The target is a YCII-related domain-containing protein, represented here by a 96-residue sequence that may be one domain of it. The binder was a 112-residue nanobody, numbered sequentially along its chain rather than by an antibody convention.

Target sequence: MAVFAVTYVYAPDPARLDAFRPEHRAFLGALHDAGSVVVSGPLPAADGVGGALLIVEAPDADAAAALLDDDPFRREGLVAERVVRAWVPVIGSLGR

Starting nanobody: EVQLVESGGGLVQAGGSLRLSCVASGIDVSTSLLAWYRQPPGNERDWVATIYKKYTSYADSVKGRFTVSRDNAKNTLYLQMNSLEPEDTATYYCWDIKRRIWGQGTLVTVSS

Backbone model:
């Protein structure tokens, strides 16, 4: 198992983001309960769009992406960009 | 090579309208995350509007007066500016968010 930093840039549609956010959070919550999502949180808005950082455990980058493919935000076309990158934590800890 | 070229700026009286164009090359505006920014004289660049596919968002100061749109056949982004105020005086830029590329800008001057 490896760790991946996944970043989202959202579509500029705050009304639809707000409408689907409960389903999105429930989706990520289930992945967190299963141990696949370590931590997730929003990135502050820039250029009139929001974003997110997700820290995901998976065997490889393709598996990390596959875990997130069913995200209601992605299904609704609200994720304008997704980048998956391997990450090795060295200093500090998450969620403390 | 990605290029963004703005045009349509000029002098307009308060209350008037103006339509800016941003012609893109090297990208497809129909699938790109693009924004309009403006830089008032002596100030920093301020975000105006963002478009991605059918989705748009606007700064509070321009909501209801400005409309961003695009023509996919011409690979061109537009900013329709209505009910212009002197405070809208600025150089207007289009911005490719993903590639971090600016256009050269087009000056809009709104006289009172």
């Amino acid at each position: 198992m490896a760790v991946f930093a996944v970043t989202y840039v959202y579509a500029p549609d705050p009304a639809r983001l707000d409408a689907f956010r409960p389903e999105h959070r429930a989706f990520l919550g289930a992945l967190h309960d299963a141990g696949s999502v370590v931590v997730s949180g929003p990135l502050p808005a820039a250029d009139g769009v929001g974003g997110a950082l997700l820290i995901v455990e998976a065997p490889d980058a393709d598996a990390a992406a596959a875990l997130l493919d069913d995200d209601p935000f992605r299904r609704e076309g609200l994720v304008a960009e997704r980048v998956v990158r391997a990450w090795v934590p060295v200093i500090g800890s998450l969620g403390r | 090579e990605v290029q963004l070229v703005e045009s349509g700026g000029g002098l307009v009286q308060a209350g008037g309208s103006l339509r800016l164009s941003c012609v893109a090359s090297g990208i497809d505006v129909s699938t790109s995350l693009l924004a309009w920014y403006r830089q008032p004289p002596g100030n920093e660049r301020d975000w105006v509007a963002t478009i991605y596919k059918k989705y748009t968002s606007y700064a509070d100061s321009v909501k209801g007066r400005f409309t961003v749109s695009r023509d996919n056949a011409k690979n061109t982004l537009y900013l329709q500016m209505n009910s212009l105020e002197p405070e809208d005086t600025a150089t207007y830029y289009c911005w490719d968010i993903k590639r971090r590329i600016w256009g050269q800008g087009t000056l809009v001057t709104v006289s009172s």

The site on the target consisted largely of loops: one carrying A11, P12 and D13, another carrying D47, G48 and V49, and a third running from G77 to V79. Beside them lay helical P14, R16 and E76 and the strand residues V9, A80 and E81. The starting binder laid CDR2 against the region around P12, while its framework and CDR3 converged on D47.

Nothing was measured in a laboratory; all structures and outcomes were computed. Each round mutated the best design so far, called the parent, and was compared with it.

## Round 1: S57L

For S57L, in CDR2, the predicted binding verdict was unfavorable. The binder's S57 had rested against target P12 and hydrogen-bonded to the backbone of G48. Leucine is bulkier and its side chain cannot make that bond, which may explain why the variant could not be placed reliably on the target.

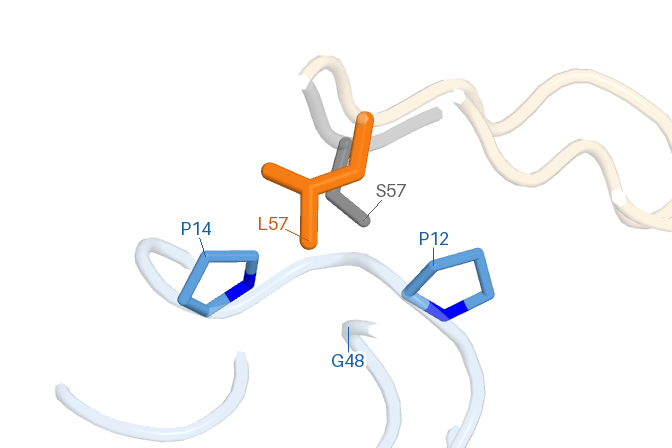
S57L beside target P12, P14 and G48, with the old side chain gray, the new one orange and target residues blue, as in all close-ups. Dashes in these pictures mark polar contacts in a single prediction; a bond that most other predictions lack is treated as absent in the text.

## Round 2: Y55N and T56M

Introducing Y55N and T56M into CDR2 was predicted to lower binding. The binder's Y55 had covered target A11, P12 and D13 and hydrogen-bonded to R16, whereas T56 only grazed P12. No dependable complex emerged. Loss of the broad ring was a plausible cause, although the mutations were not separated.

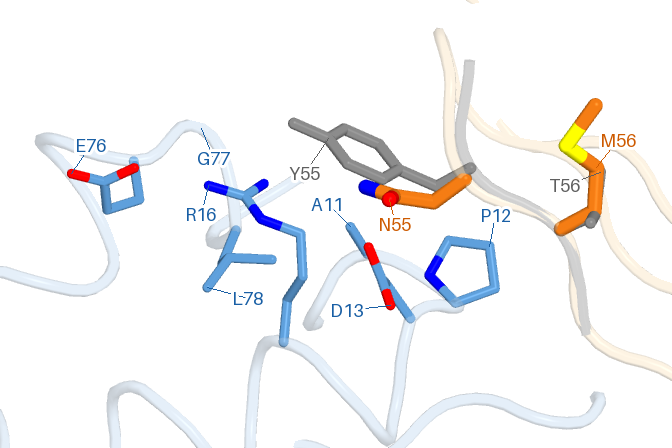
Y55N and T56M, laid onto the parent's pose, near target A11, P12, D13 and R16.

## Round 3: Y55E and S57Y

In the model, Y55E with S57Y appeared to compromise binding, and the binder's position became uncertain. The pair put a negative charge where the ring had met target P12 and acidic D13, and a large ring where serine had bonded to G48. Either could have been disruptive.

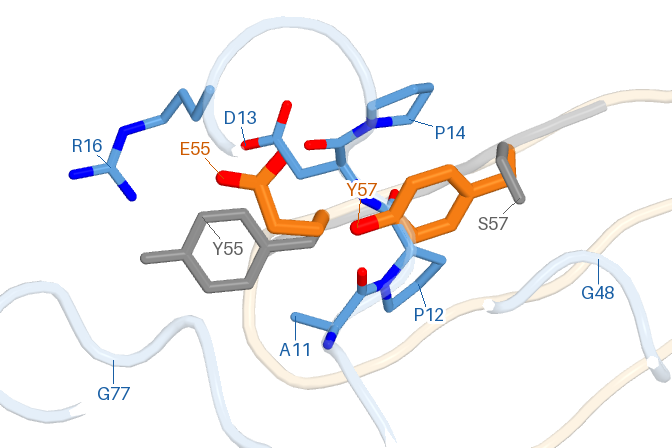
Y55E and S57Y, laid onto the parent's pose, near target P12, D13, R16 and G48.

## Round 4: S57R and I97L

With S57R and the CDR3 mutation I97L, the nanobody ended up a weaker predicted binder, without a well-defined placement. Arginine can donate hydrogen bonds but may have been too long for the serine's spot by target P12 and G48. Leucine also reshaped a side chain that had leaned on target D47.

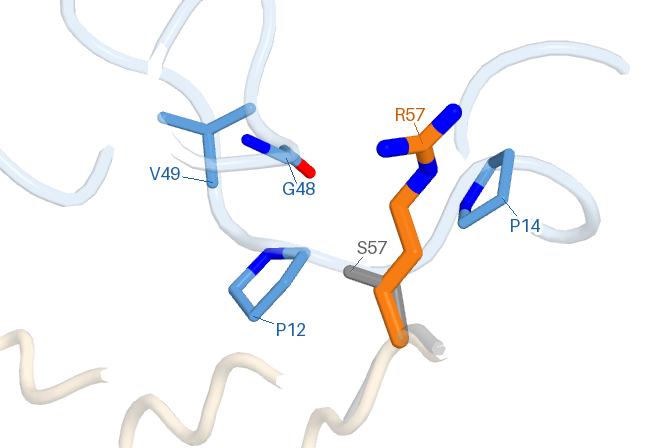
S57R, laid onto the parent's pose, near target P12, P14, G48 and V49.

## Round 5: Y55D and W95H

The binder with Y55D and W95H underperformed the parent in the prediction. Aspartate removed the ring from target A11 to D13, and the shorter histidine may not have reproduced the hydrogen bond from W95, in CDR3, to target D47. With no trustworthy complex, neither explanation could be checked.

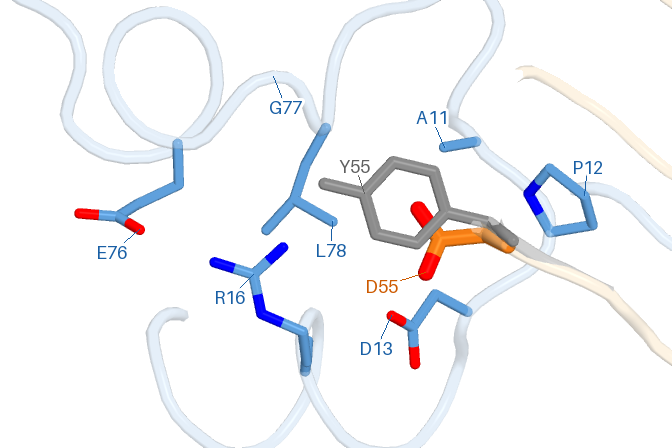
Y55D, laid onto the parent's pose, near target A11, P12, D13 and R16.

## Round 6: T56N and S57I

For T56N with S57I, the computed verdict was unfavorable, and the binding arrangement was unresolved. The binder's T56 had been marginal at target P12, but isoleucine, like leucine earlier, removed the hydroxyl beside the G48 backbone and added nonpolar bulk. That resemblance cast suspicion on position 57 without isolating it.

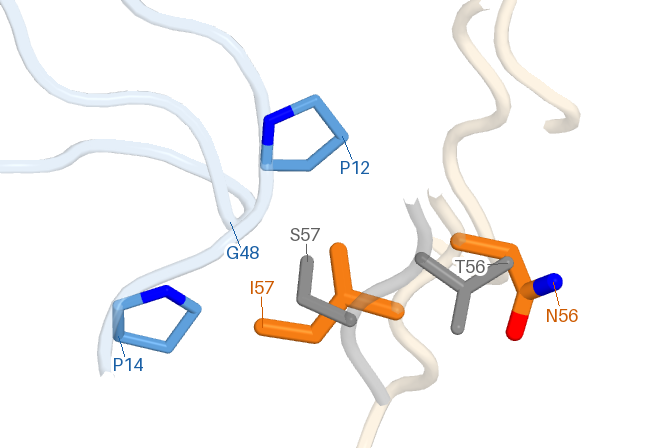
S57I and T56N beside target P12, P14 and G48.

## Round 7: Y52N

Introducing Y52N into CDR2 was expected to lower binding. The binder's Y52 had lain against target A11, P12 and A80, a small nonpolar patch. Asparagine probably offered too little surface to cover it, and the model found no convincing complex.

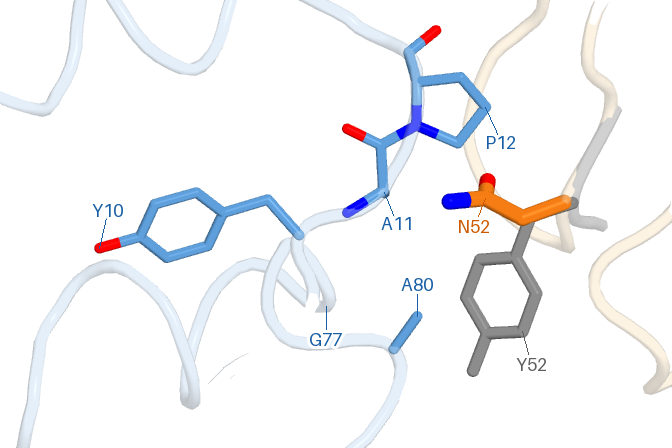
Y52N, laid onto the parent's pose, near target A11, P12 and A80.

## Round 8: Y52W

By computation, Y52W appeared to boost binding. Tryptophan met the same target residues as tyrosine, A11, P12 and A80, so the gain presumably came from a larger ring covering them more fully. It came despite loss of the hydrogen bond from binder Y55 to target R16. This variant became the parent.

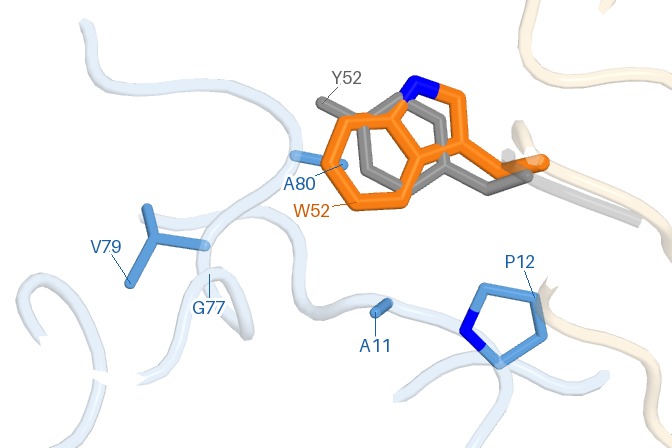
Y52W beside target A11, P12, V79 and A80.

## Round 9: K54E

With K54E, in CDR2, the nanobody was predicted to bind about as well as the parent. Neither lysine nor glutamate touched the target consistently, which probably explained the indifference to charge reversal. Binder Y55 regained its bond to target R16 without evident benefit, and the mutation was not kept.

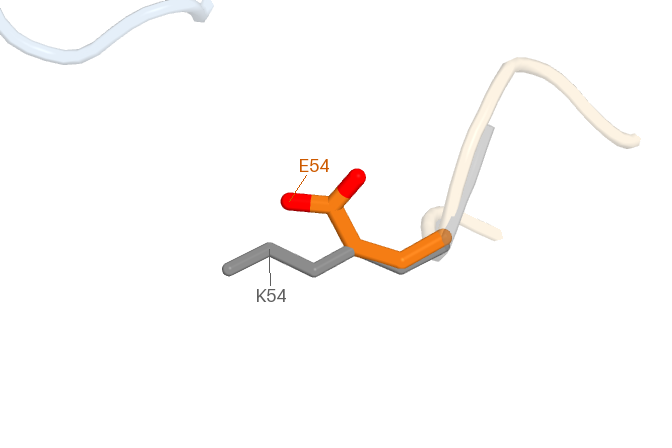
K54E, with no target residue close enough to be drawn.

## Round 10: K98S

The binder with K98S, in CDR3, roughly matched the parent's predicted binding. Lysine had packed against target E81, whereas serine hydrogen-bonded to it, apparently an even exchange. Elsewhere, binder L33 settled against target V9 and Y55 again bonded to R16. The parent was retained.

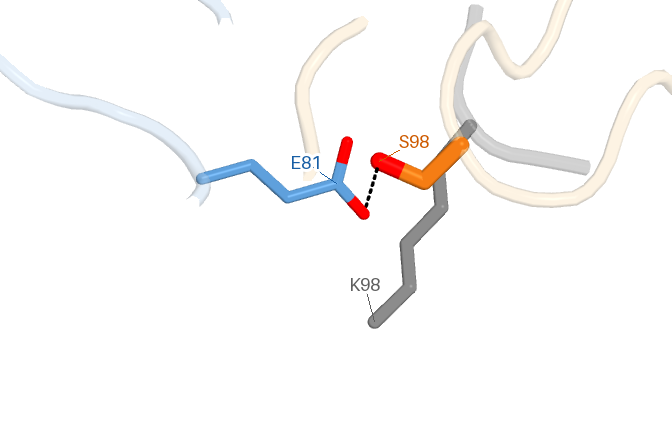
K98S beside target E81.

## Round 11: W95R

For W95R, the predicted verdict was strongly unfavorable. The binder's W95 had hydrogen-bonded to target D47, and although arginine might seem a natural partner for aspartate, the variant had no reliable placement. The position probably needed the shape and fixed donor geometry of the indole ring more than a complementary charge.

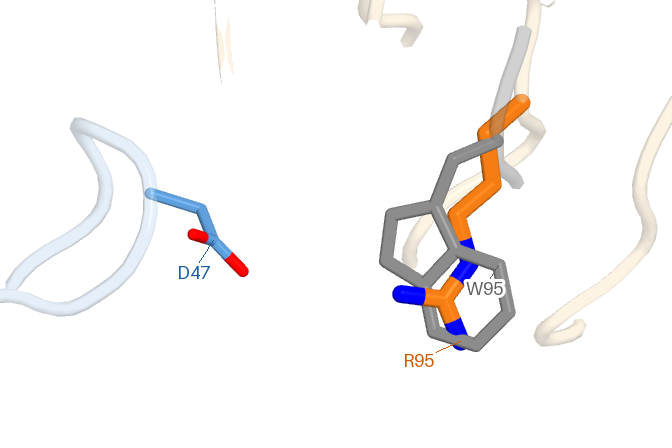
W95R beside target D47.

## Round 12: S57N and K98S

Introducing S57N and K98S together was predicted to raise binding substantially. The binder's N57 preserved the contact with target P12 and the bond to the G48 backbone, and also reached P14. S98 bonded to target E81, while Y55 gained contact with L78.

Because K98S alone had been neutral on this parent, the gain pointed to asparagine, possibly in cooperation with S98. Its compact amide seemed to add reach without sacrificing the backbone bond. Both mutations joined W52 in the new parent.

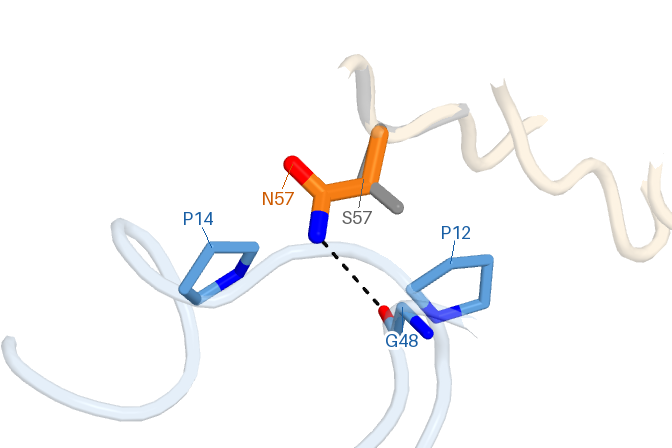
S57N beside target P12, P14 and G48.

## Round 13: W52Y and T56I

In the model, W52Y with T56I appeared to compromise binding. Tyrosine still met target A11, P12 and A80, isoleucine only brushed P12 as threonine had, and the binder's framework Y37 gained packing against D47. These contacts did not explain the decline, but it agreed with the preference for tryptophan in round 8.

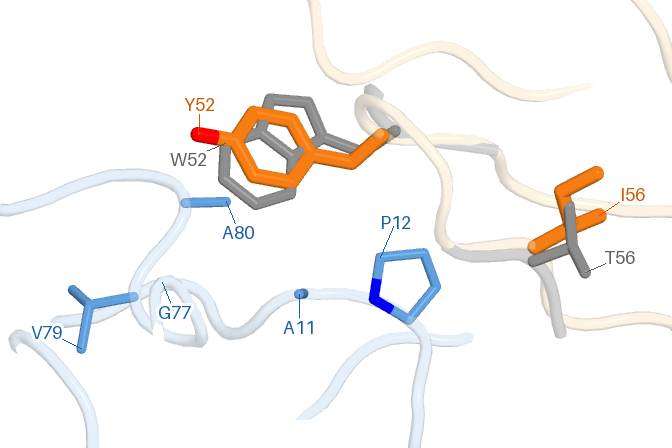
W52Y and T56I near target A11, P12 and A80.

## Round 14: Y55I and T56N

With Y55I and T56N, the nanobody ended up a much weaker predicted binder. Isoleucine kept target P12 and D13 but lost A11 and L78, while position 56 remained peripheral. The branched side chain apparently could not span both loops as the ring had, though T56N may have contributed.

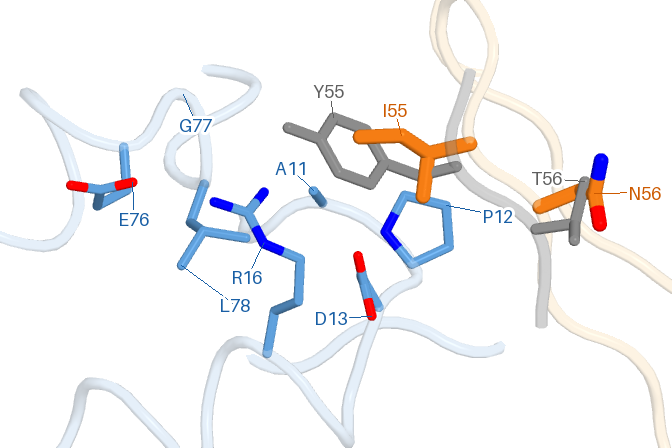
Y55I and T56N near target A11, P12, D13 and L78.

## Round 15: L33I and W52Y

The binder with L33I, in CDR1, and W52Y was computed to underperform the parent. L33 had only skimmed target V9, P12 and V49, whereas isoleucine packed against A80. Y52 kept the partners of tryptophan, and binder Y37 again leaned on D47. The added contacts may not have made up for the smaller ring.

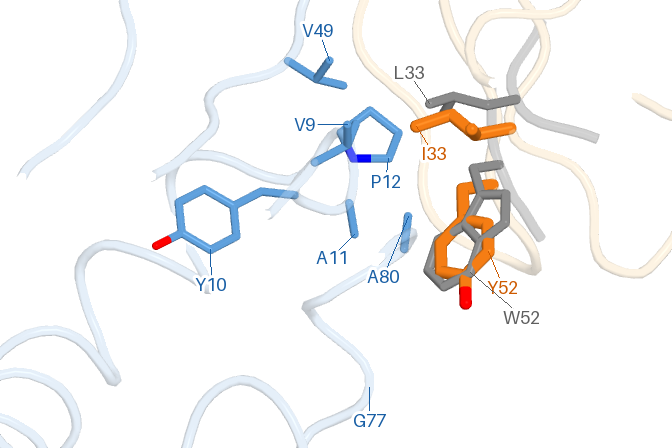
W52Y and L33I near target V9, A11, P12 and A80.

## Round 16: Y55T

For Y55T, the modelled verdict was unfavorable. Like isoleucine, threonine retained target P12 and D13 and gave up A11 and L78. As a lone mutation, it tied the loss to binder position 55 and suggested that a hydroxyl on a short side chain could not replace the reach of tyrosine.

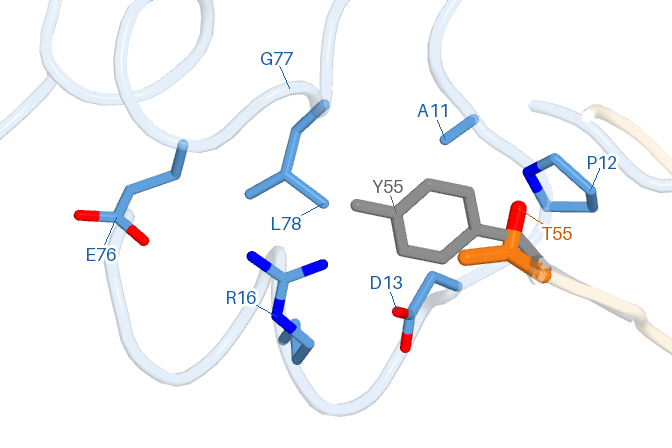
Y55T beside target A11, P12, D13 and L78.

## Round 17: L33I and I51W

Introducing L33I with the CDR2 mutation I51W was predicted to lower binding. The binder's I33 only skimmed target V9, Y10, V49 and A80, and W51, like isoleucine before it, scarcely reached P12. Binder Y37 gained packing on D47 and Y55 bonded to R16, so the contacts left the decline unexplained.

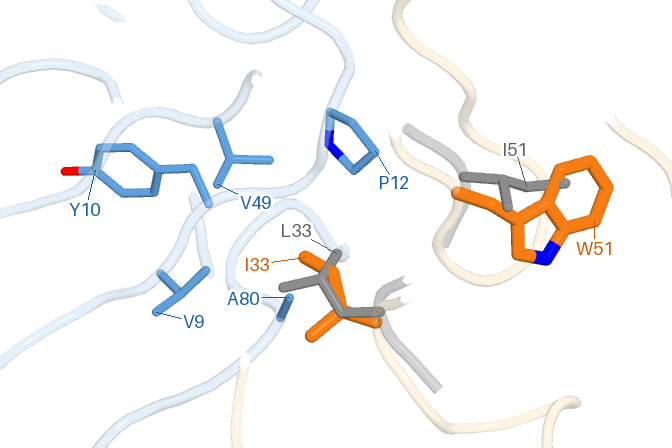
L33I and I51W near target V9, P12, V49 and A80.

## Round 18: T56S and N57D

By computation, T56S with N57D appeared to compromise binding severely. The binder's S56 gained a backbone-to-backbone hydrogen bond with target P12. D57 still touched P12 and P14 but lost the bond to G48. Aspartate resembles asparagine in size, yet lacks its donor group and brings negative charge toward the D47 loop, making it the likelier, though unproven, cause.

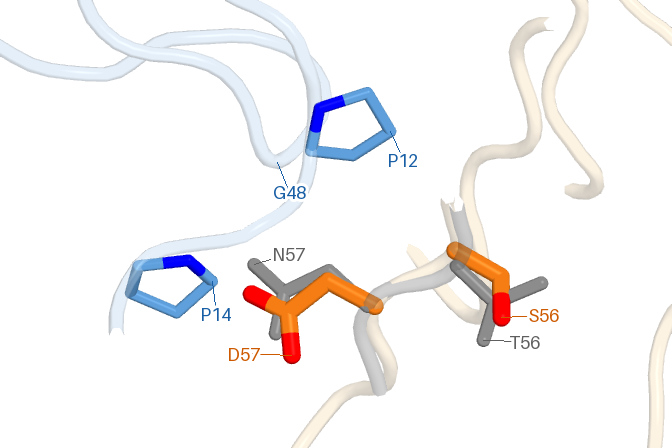
N57D and T56S beside target P12, P14 and G48.

## Round 19: T50D and Y55F

With T50D and Y55F, both in CDR2, the nanobody ended up a far weaker predicted binder that could not be positioned with confidence. The binder's T50 had touched target P12 and bonded to the backbone of D47, so aspartate may have both broken that bond and been repelled. Phenylalanine kept the ring at position 55 but lacked the hydroxyl, whose importance this pairing left open.

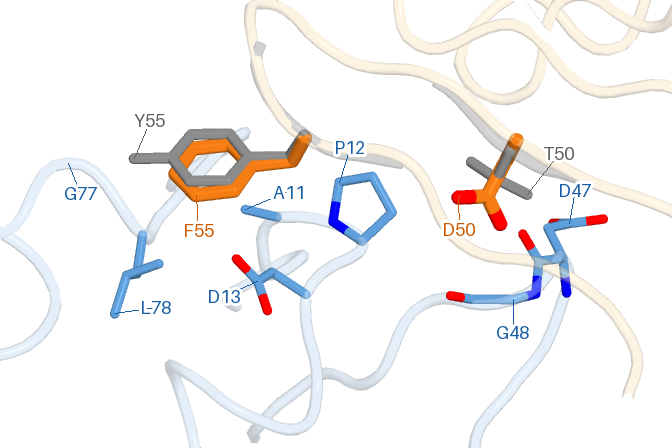
Y55F and T50D, laid onto the parent's pose, near target P12, D13, D47 and L78.

## What the predictions favor

The best design came from round 12 and carried Y52W, S57N and K98S. Its predicted binding was far better than that of the starting nanobody, and its interface was modelled with moderate confidence.

Final nanobody: EVQLVESGGGLVQAGGSLRLSCVASGIDVSTSLLAWYRQPPGNERDWVATIWKKYTNYADSVKGRFTVSRDNAKNTLYLQMNSLEPEDTATYYCWDISRRIWGQGTLVTVSS

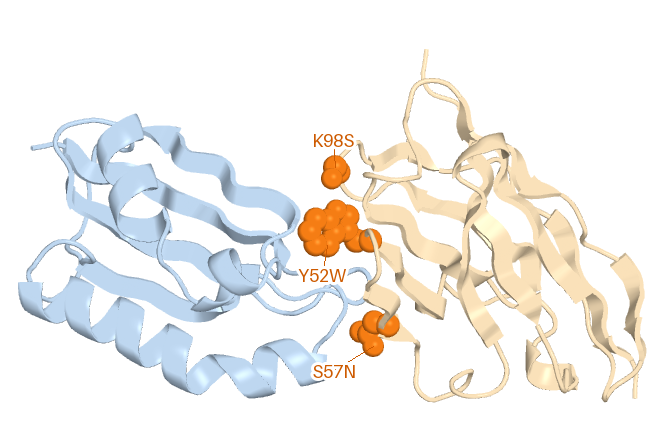
The whole final complex, with the target pale blue, the binder pale orange and side chains that differ from the start shown as orange spheres.

The predictions favored broad aromatic side chains around target P12: tryptophan at binder position 52, over A11, P12 and A80, and tyrosine at 55, extending from A11, P12 and D13 to L78. At 57 they favored a compact, neutral hydrogen-bond donor, with asparagine reaching both P14 and the G48 backbone.

Target D47 formed the other anchor, held by hydrogen bonds from uncharged binder residues: Y37 and W95, together with W47 and T50 at its backbone. I97 packed alongside. Of these, only W95 was changed alone. Binder position 98 accepted lysine or serine beside E81, position 54 tolerated either charge, and a bond to target R16 appeared dispensable.

The predictions argued against smaller side chains at 52 and 55, leucine at 57 and arginine at 95. On the less direct evidence of paired mutations, they also argued against other bulky residues at 57 and against acidic residues at 50, 55 or 57, near the target's own aspartates.